# Antibody mutations against a DksA/TraR zinc finger protein

The target is a zinc finger DksA/TraR C4-type domain-containing protein from a Gammaproteobacteria bacterium.

Target sequence: MEKLSNQQLAAIRKRLLQLEKNLSQQMEINRDAASIVALDQTSVGRVSRMGAIQQQSIALSTRRKTCLRLKRVQDALRALADNGYGFCEQCNELIAFERLLARPEANLCISCQNHADTKT

Starting antibody Fv, with VH and VL each numbered sequentially: VH: EVQLVESGGGLVQPKGSLKLSCAASGFTFSDFFMNWVRQAPGKGLEWVARIGNKKIDYATYYADSVKDRFTISRDDSQSMLYLQMNNLKTEDTAMYYCVRDAKFSYKSGEPSNPDYWGQGTLVTVSA VL: DIQMTQSTSSLSASLGDRVTISCRASQDIGNSLNWYQQKPDGTVKVLIYYASHLASGVPSRFSGSGSGTDYSLTISNLEQEDIATYFCQQKPGARWTFGGGTKLEIK

Modelled complex:
């Protein structure tokens, strides 16, 4: 597996910057949706209240996932600036370009990511 | 058997300089990323610096507390890791550990090369 | 930078006890967390990778759990050789951040 070219790194950086912008905007949208149930509990019926609580739970879960992804995007941008982008945190091998093209914020290679997604 | 043996510690005055060495054996040194980690007396562990292998052009990384004062380097032909410490401060007083990064292959379901830590070398910065 | 907090700096327990050591990250770290053991002689070794994966050669009485910002190391059936200081560590990219450590003593 070969080191990423300067052209490949420039393409990755561009995608990371756009992703950072998009995820930051999603964090603002999700903040509003996550708080809806608390704003008007007294004016809705019991069935409508249960639906709103379920919707808030989905919004909070989505917000948590978005926040983690944003962190990984920011970490990837810092790694690019430090000339340390594109290797797996666990095994220190280069991450395949195809994986970085699809997931430029990836911090683990496919193998280490699969291991991390399992318990024990 | 993996071995990491640090040396070069000692007593030095503030604003002085010191160079630490770490002799590695029992593994292919040139394949691994290497680190320095320190521990002030009675305190916790603090990462200091990291140097990559040839695949990433020996990229170097530093903690903010030591950036521009410390230089990490390696000599793959001699299996040696170094830390040049300049403009030393009393807060740099610590045991300094040479640390080999882990390498994992999850194809087998087992990590093949875990983190390995040397025994450390003591640096005392005192007026 | 991400701060790692181990709120308990010292802990005493009896042989055979179940001990839990906590670590909190200042933000979600996606299970990018290791646990280390430092013996009284200064020897350091890794116990747990990626929050919950036991390192090779580490006794099965050690386990890790948690997610997001809150993580734990559990030692079941405490033994004399488990006298040590335990550190959590976050490894994002090239930068490493350690918790302050939890010293474990046997009563």
């Amino acid at each position: 597996m070969e080191k990423l070219s300067n052209q490949q790194l420039a393409a990755i950086r561009k995608r990371l910057l756009q992703l950072e912008k998009n995820l930051s905007q999603q964090m603002e949208i999700n903040r509003d949706a996550a708080s809806i149930v608390a704003l008007d509990q007294t004016s809705v019926g019991r069935v409508s209240r249960m639906g709103a609580i379920q919707q808030q739970s989905i919004a909070l879960s989505t917000r948590r996932k978005t926040c983690l992804r944003l962190k990984r995007v920011q970490d990837a941008l810092r790694a690019l600036a430090d000339n340390g982008y594109g290797f797996c945190e666990q095994c220190n091998e280069l991450i395949a370009f195809e994986r970085l093209l699809a997931r430029p914020e990836a911090n683990l290679c496919i193998s280490c990511q699969n291991h991390a997604d399992t318990k024990t | 058997e993996v071995q990491l043996v640090e040396s070069g510690g000692g007593l030095v005055q503030p604003k002085g300089s010191l160079k630490l060495s770490c002799a590695a054996s029992g593994f292919t040194f040139s394949d691994f990323f290497m680190n320095w980690v320190r521990q002030a007396p009675g305190k916790g562990l603090e990462w200091v610096a990291r140097i990559g292998n040839k695949k990433i052009d020996y990229a170097t990384y530093y903690a903010d507390s030591v950036k521009d004062r410390f230089t990490i380097s390696r000599d793959d032909s001699q299996s040696m890791l170094y830390l040049q410490m300049n403009n030393l401060k009393t807060e740099d007083t610590a045991m300094y550990y040479c640390v080999r990064d882990a390498k994992f292959s999850y194809k087998s379901g087992e990590p093949s090369n875990p983190d390995y830590w040397g025994q450390g070398t003591l640096v005392t910065v005192s007026a | 930078d991400i701060q790692m907090t181990q709120s308990t700096s010292s802990l005493s327990a009896s042989l055979g006890d179940r001990v839990t050591i906590s670590c909190r990250a200042s933000q979600d770290i996606g299970n990018s967390l290791n646990w280390y053991q430092q013996k009284p002689d200064g020897t350091v070794k890794v116990l747990i990778y990626y929050a919950s994966h036991l390192a090779s050669g580490v006794p099965s009485r050690f386990s890790g759990s948690g997610s997001g910002t809150d993580y734990s190391l559990t030692i079941s059936n405490l033994e004399q050789e488990d006298i040590a200081t335990y550190f959590c560590q976050q490894k994002p990219g090239a930068r490493w951040t350690f918790g302050g450590g939890t010293k474990l003593e046997i009563k």

All structures and binding effects here are inferred by computation, not observed in experiments.

## Round 1: VH Y106L and VL G30V

VH Tyr106 sits in CDR-H3 and VL Gly30 in CDR-L1. Their contacts are unknown, because the starting antibody cannot be placed reliably on the target. Do two aliphatic replacements make this binder stickier?

No, it is predicted to be less sticky. The variant has no dependable pose either, so the parent sequence stands.

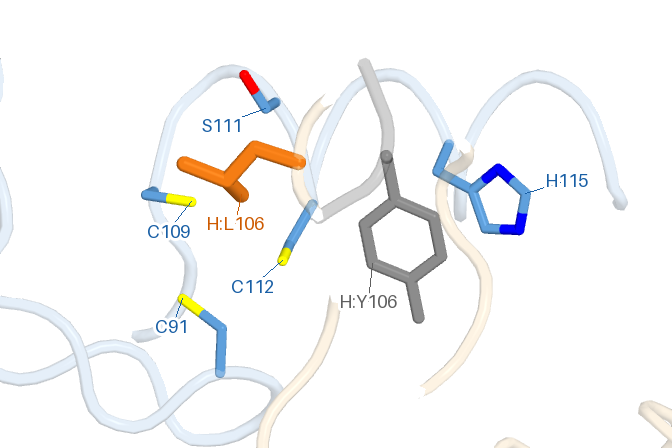
VH Y106L near target Cys112 and His115, with the old side chain gray, the new one orange and target residues blue. The close-ups each come from a single predicted structure, whose polar contacts are dashed; the text follows the consensus of the predictions, so the two can differ.

## Round 2: VH A59L, VL Y50F and VL P92A

VH Ala59 (CDR-H2), VL Tyr50 (CDR-L2) and VL Pro92 (CDR-L3) have no known partners. Is the interaction likely to be reinforced by enlarging the first, removing a hydroxyl from the second and freeing the backbone of the third?

No, the prediction is that it is undermined. No reliable contacts emerge to explain why, and the mutations are dropped.

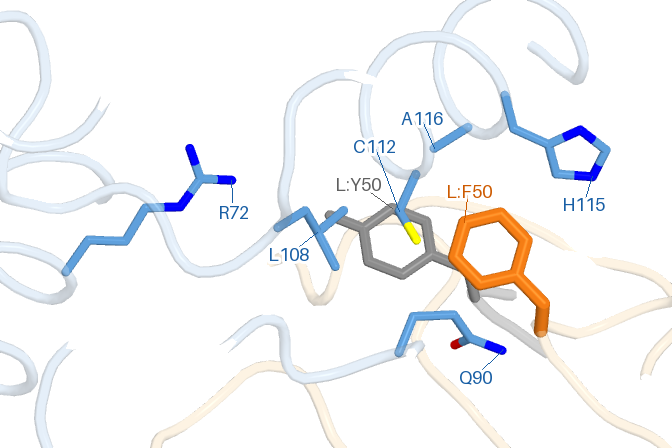
VL Y50F with target Gln90, Leu108 and Ala116.

## Round 3: VH F33I, VH A102F and VL P92R

These mutations remove a ring at VH Phe33 (CDR-H1), add one at VH Ala102 (CDR-H3) and put a charge at VL Pro92, all sites without established contacts. Do they reduce affinity for the target?

Yes, computed affinity seems to decrease. The binding geometry remains uncertain, and the parent sequence is kept.

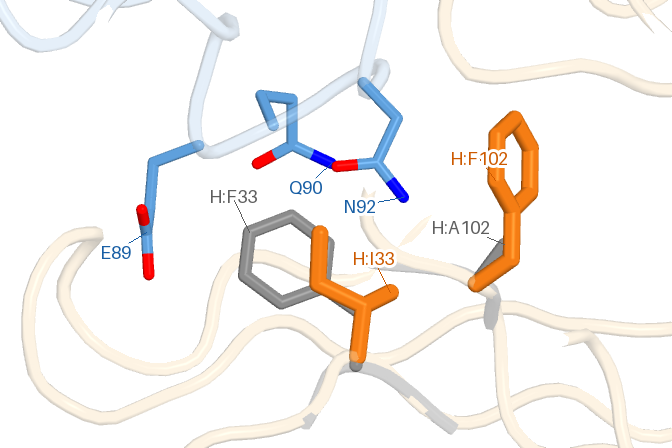
VH F33I and A102F with target Glu89, Gln90 and Asn92, the parent overlaid on the variant's pose.

## Round 4: VL G30D and VL R95Y

Neither VL Gly30 nor VL Arg95 (CDR-L3) has a defined partner. Does adding an acid at one and removing the positive charge of the other make the binder stickier?

No, it is modelled as less sticky. Without a trustworthy structure the cause stays open, and neither mutation is retained.

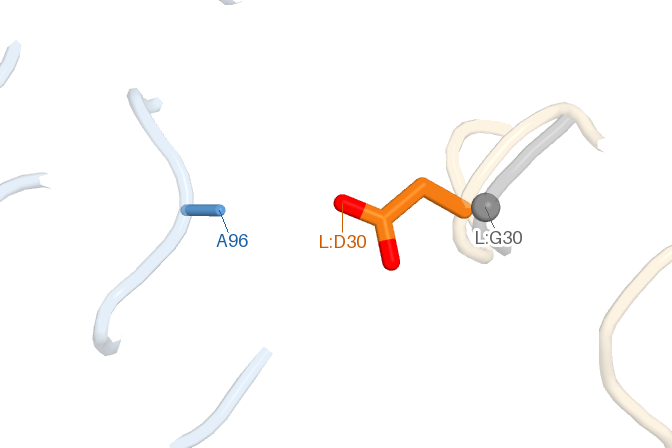
VL G30D with target Ala96, the parent overlaid on the variant's pose.

## Round 5: VH R50H, VL H53L and VL K91R

What VH Arg50 (CDR-H2), VL His53 (CDR-L2) and VL Lys91 (CDR-L3) touch is unresolved. Are histidine, leucine and arginine in their places likely to reinforce the interaction?

No, they are expected to undermine it. The variant finds no convincing placement that would suggest a reason, and it is set aside.

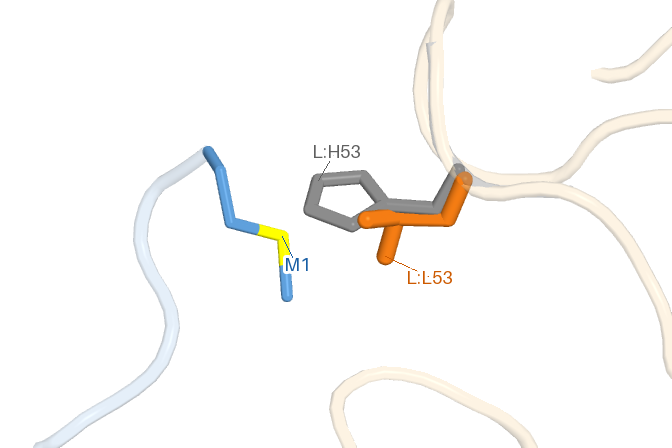
VL H53L with target Met1, the parent overlaid on the variant's pose.

## Round 6: VH K103R and VL Q27W

VH Lys103 (CDR-H3) and VL Gln27 (CDR-L1) have no assignable contacts. Does changing them to arginine and tryptophan reduce affinity?

No, predicted affinity seems to increase, and a well-defined pose appears. VH Arg103 forms a salt bridge with Glu93 in a target loop. VL Trp27 rests against Cys67 and Lys71 on a target helix and hydrogen bonds to the backbone of that cysteine.

Arginine spreads its charge over several hydrogen bond donors, while tryptophan combines a broad face with one donor. They may anchor the antibody at two separate spots, though their contributions cannot be separated. Both enter the parent sequence.

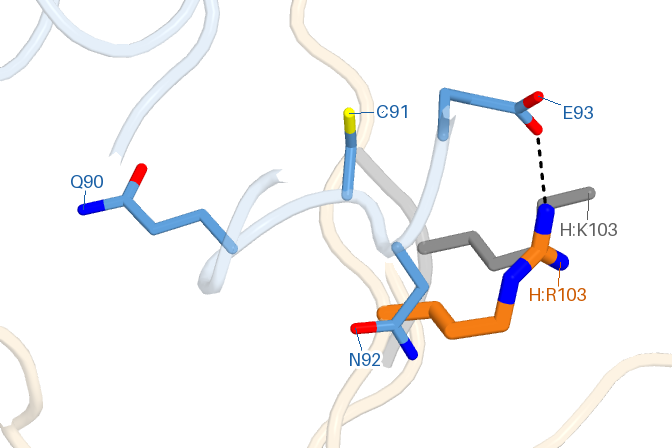
VH K103R with target Gln90, Cys91, Asn92 and Glu93.

## Round 7: VH Y106P and VL Y50S

VH Tyr106 lies against target Cys112 and His115, and VL Tyr50 against target Leu108 and Ala116. Does trading these rings for proline and serine make the binder stickier?

Yes, it is predicted to be stickier. VH Pro106 meets target Cys91, and the backbones of VH Pro106 and Lys107 hydrogen bond to target His115. VH Arg103 gains a hydrogen bond to the target Cys91 backbone, while VL Ser50 only grazes target Gln90. VH Ala102 loses its backbone bond to target Asn92, and VL His53 leaves target His115.

Less bulk and a stiffer CDR-H3 may let the loop's backbone settle against the target. Both mutations carry forward.

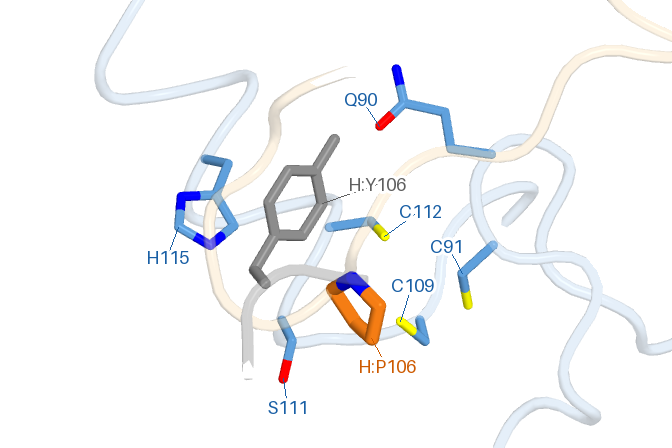
VH Y106P with target Cys91, Cys112 and His115.

## Round 8: VH G109V and VL P92H

VH Gly109 in CDR-H3 hydrogen bonds through its backbone to target His115 and Lys119. VL Pro92 lightly brushes target Lys71, Asp75 and Glu89. Are valine and histidine likely to reinforce the interaction?

No, it is predicted to be severely undermined, and the defined pose disappears. Branched valine may disfavor a backbone shape that glycine allows, although the histidine could also be responsible. The parent sequence is unchanged.

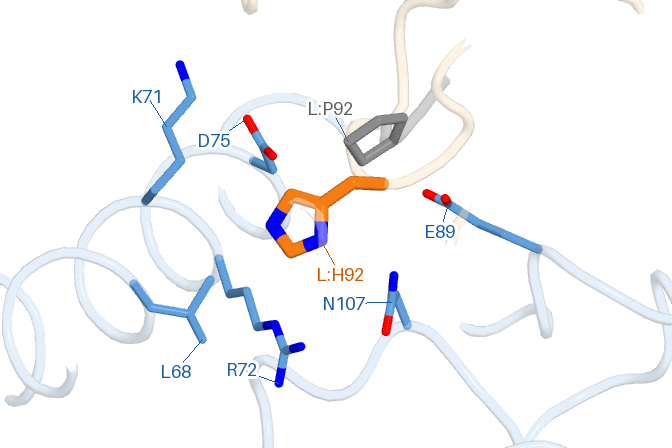
VL P92H with target Lys71, Asp75 and Glu89.

## Round 9: VH F104Y, VH E110Y and VL R95Y

In CDR-H3, VH Phe104 leans on target Gln90 and shares a backbone hydrogen bond with it, while VH Glu110 just reaches target Lys119. VL Arg95 forms a salt bridge with target Asp82 and lies against target Arg78 despite their like charges. Do three tyrosines reduce affinity?

Yes, modelled affinity seems to fall sharply, with no reliable pose left. Tyrosine cannot preserve the salt bridge, and an extra hydroxyl may fit poorly at VH 104, but neither explanation is isolated. All three are discarded.

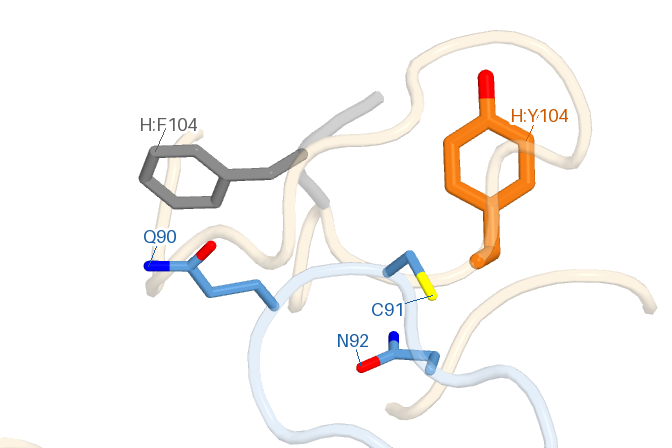
VH F104Y with target Gln90, Cys91 and Asn92, the variant overlaid on the parent's pose.

## Round 10: VH F104Y and VH G109N

VH Phe104 contacts target Gln90, and VH Gly109 bonds to target His115 and Lys119. Do the more polar tyrosine and asparagine make the binder stickier?

No, it is computed to be far less sticky, and its placement becomes uncertain. Both variants with VH Tyr104 fare badly, as do both lacking VH Gly109. This suggests a closely fitted stretch of CDR-H3, though neither position is changed alone. The parent sequence stays.

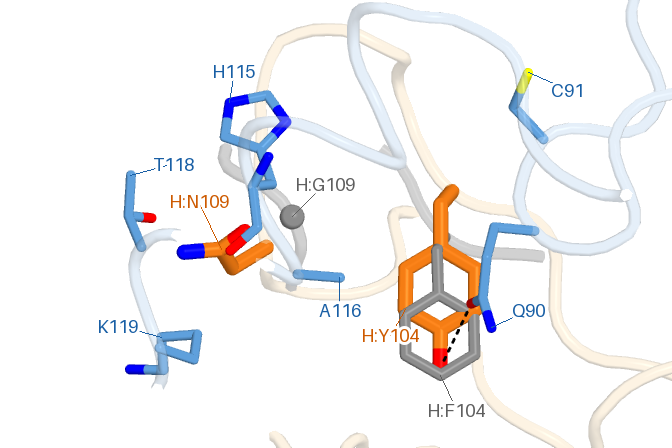
VH F104Y and G109N with target Gln90, His115 and Lys119.

## Round 11: VH G52L, VL G30E and VL S32R

VH Gly52 (CDR-H2) and VL Ser32 (CDR-L1) make no consistent contact, and VL Gly30 only skims target Leu68 and Arg72. Are three longer side chains likely to reinforce the interaction?

Yes, the prediction is that they reinforce it. VH Leu52 nestles against target Phe87. VL Glu30 lies along target Leu68 and forms a salt bridge with target Arg72. VL Arg32 pairs with the target's Glu89, hydrogen bonds to its Asn107 and rests on its Leu108.

Elsewhere, VH Ile56 reaches target Gly84, and the charge of VL Arg95 is no longer close to target Arg78. VL Ile2 loses contact with target Lys71, and VL Trp27 loses its hydrogen bond. Two complementary charge pairs and new hydrophobic contact probably outweigh those losses. All three mutations join the parent sequence.

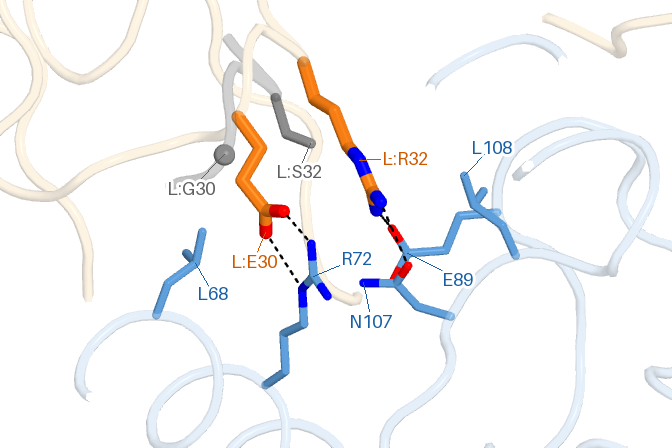
VL S32R and G30E with target Leu68, Arg72, Glu89, Asn107 and Leu108.

## Round 12: VH K107A, VL E30S and VL S50Y

VH Lys107 in CDR-H3 bonds to target His115 through its backbone, VL Glu30 engages target Leu68 and Arg72, and VL Ser50 grazes target Gln90. Does shortening the first two and restoring tyrosine at the third reduce affinity?

Yes, predicted affinity seems to drop steeply. VH Ala107 keeps the backbone bond, but VL Ser30 loses the salt bridge and most of the packing. VL Tyr50 hydrogen bonds to target Gln90 and, like VL His53, touches target Lys119. VL Asp1 pairs with target Arg78, and VL Ile2 returns to target Lys71.

The lost charge pair may matter more than all these gains, though the contacts alone do not settle it. The mutations are dropped.

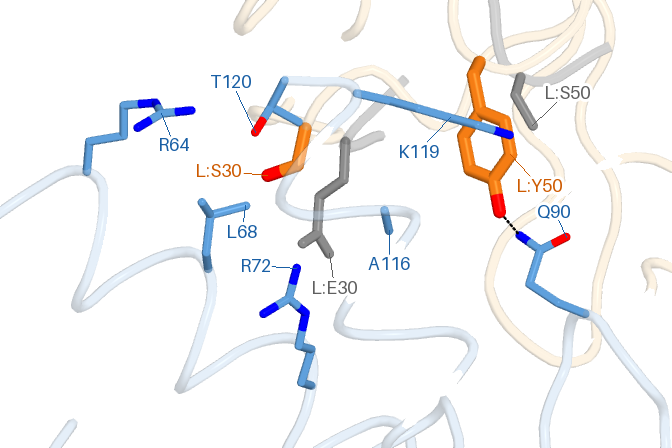
VL E30S and S50Y with target Leu68, Arg72, Gln90 and Lys119.

## Round 13: VH D115Q, VL D28V and VL P92Q

VH Asp115 (CDR-H3) has no lasting target contact, VL Asp28 (CDR-L1) sits against target Leu68, and VL Pro92 scarcely reaches target Glu89. Do glutamine, valine and glutamine, respectively, make the binder stickier?

Yes, it is modelled as stickier. VL Val28 covers target Cys67 and Leu68, and VL Gln92 and Ile2 rest on target Lys71. VL Trp27 reaches target Met27 and regains its bond to the target Cys67 backbone.

Valine plausibly suits this nonpolar patch better than a carboxylate does. VH Gln115 still has no steady partner, so contacts explain no role for it. All three are carried forward.

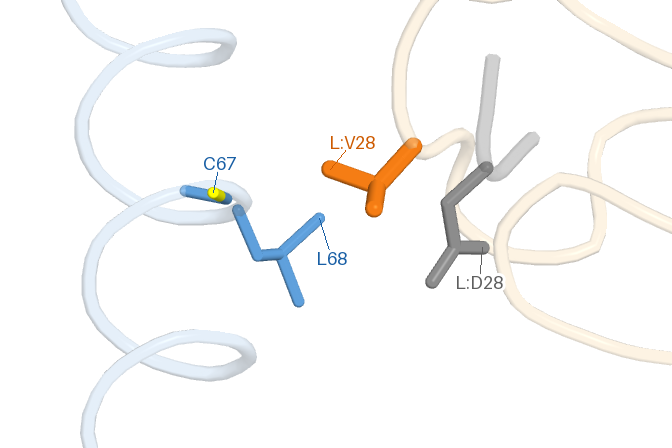
VL D28V with target Cys67 and Leu68.

## Round 14: VH F33V, VL V28H and VL S50R

VH Phe33 presses on target Phe87 and Asn92, VL Val28 covers target Cys67 and Leu68, and VL Ser50 brushes target Gln90. Are valine, histidine and arginine likely to reinforce the interaction?

No, they are expected to undermine it greatly, and no dependable pose remains. Lost aromatic packing, a polar ring on a nonpolar patch and a positive charge near target Lys119 could each contribute. None is kept.

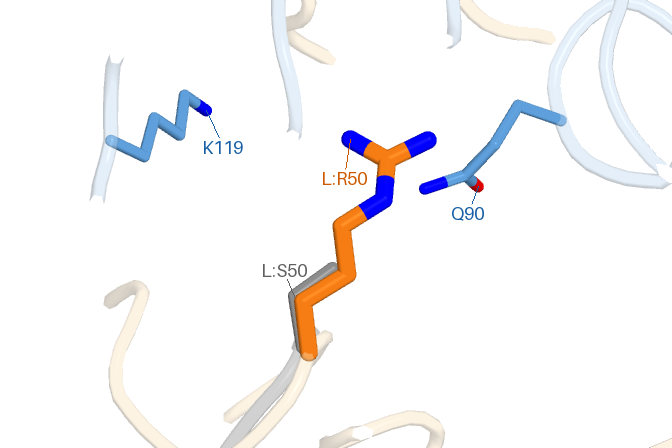
VL S50R with target Gln90 and Lys119, the variant overlaid on the parent's pose.

## The resulting design and what the target wants

The best design comes from round 13 and is predicted to bind far better than the start, with a well-defined interface. It carries VH G52L, K103R, Y106P and D115Q, plus VL Q27W, D28V, G30E, S32R, Y50S and P92Q.

Final sequence: VH: EVQLVESGGGLVQPKGSLKLSCAASGFTFSDFFMNWVRQAPGKGLEWVARILNKKIDYATYYADSVKDRFTISRDDSQSMLYLQMNNLKTEDTAMYYCVRDARFSPKSGEPSNPQYWGQGTLVTVSA VL: DIQMTQSTSSLSASLGDRVTISCRASWVIENRLNWYQQKPDGTVKVLIYSASHLASGVPSRFSGSGSGTDYSLTISNLEQEDIATYFCQQKQGARWTFGGGTKLEIK

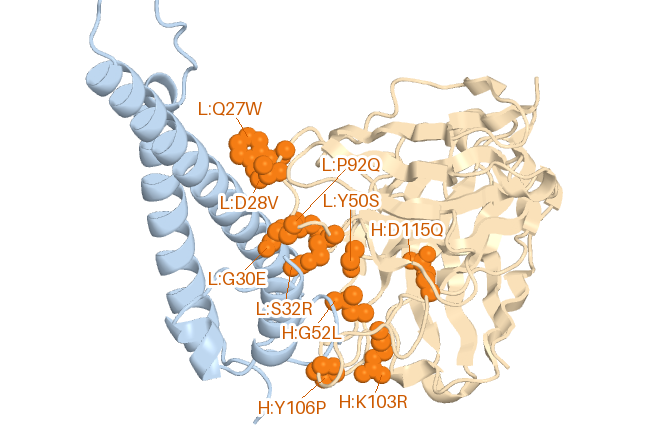
The whole final complex, with the target pale blue, the binder pale orange and side chains that differ from the start as orange spheres.

The predictions favor nonpolar side chains on two patches. VL Trp27 and Val28 cover the target helix around Cys67, Leu68 and Lys71, while VH Phe33, Leu52 and Ile56 gather around target Phe87. They also favor long side chains of complementary charge: VL Glu30 for target Arg72, VL Arg32 for target Glu89, and VH Arg103 and Lys55 for target Glu93. An acid at VL 30 is no guarantee, since the variant with aspartate there fares worse in the starting background.

In CDR-H3, the favored arrangement relies on backbone hydrogen bonds, from VH Phe104 to target Gln90 and from VH Pro106, Lys107 and Gly109 to target His115. Small serine at VL 50 and neutral glutamine at VL 92 accompany predicted gains.

The predictions argue against tyrosine at VH 104, larger residues at VH 109, bulk at VL 50, removing the VL Glu30 charge and eroding either nonpolar patch. Because every round combines mutations, these preferences remain inferences from groups of changes.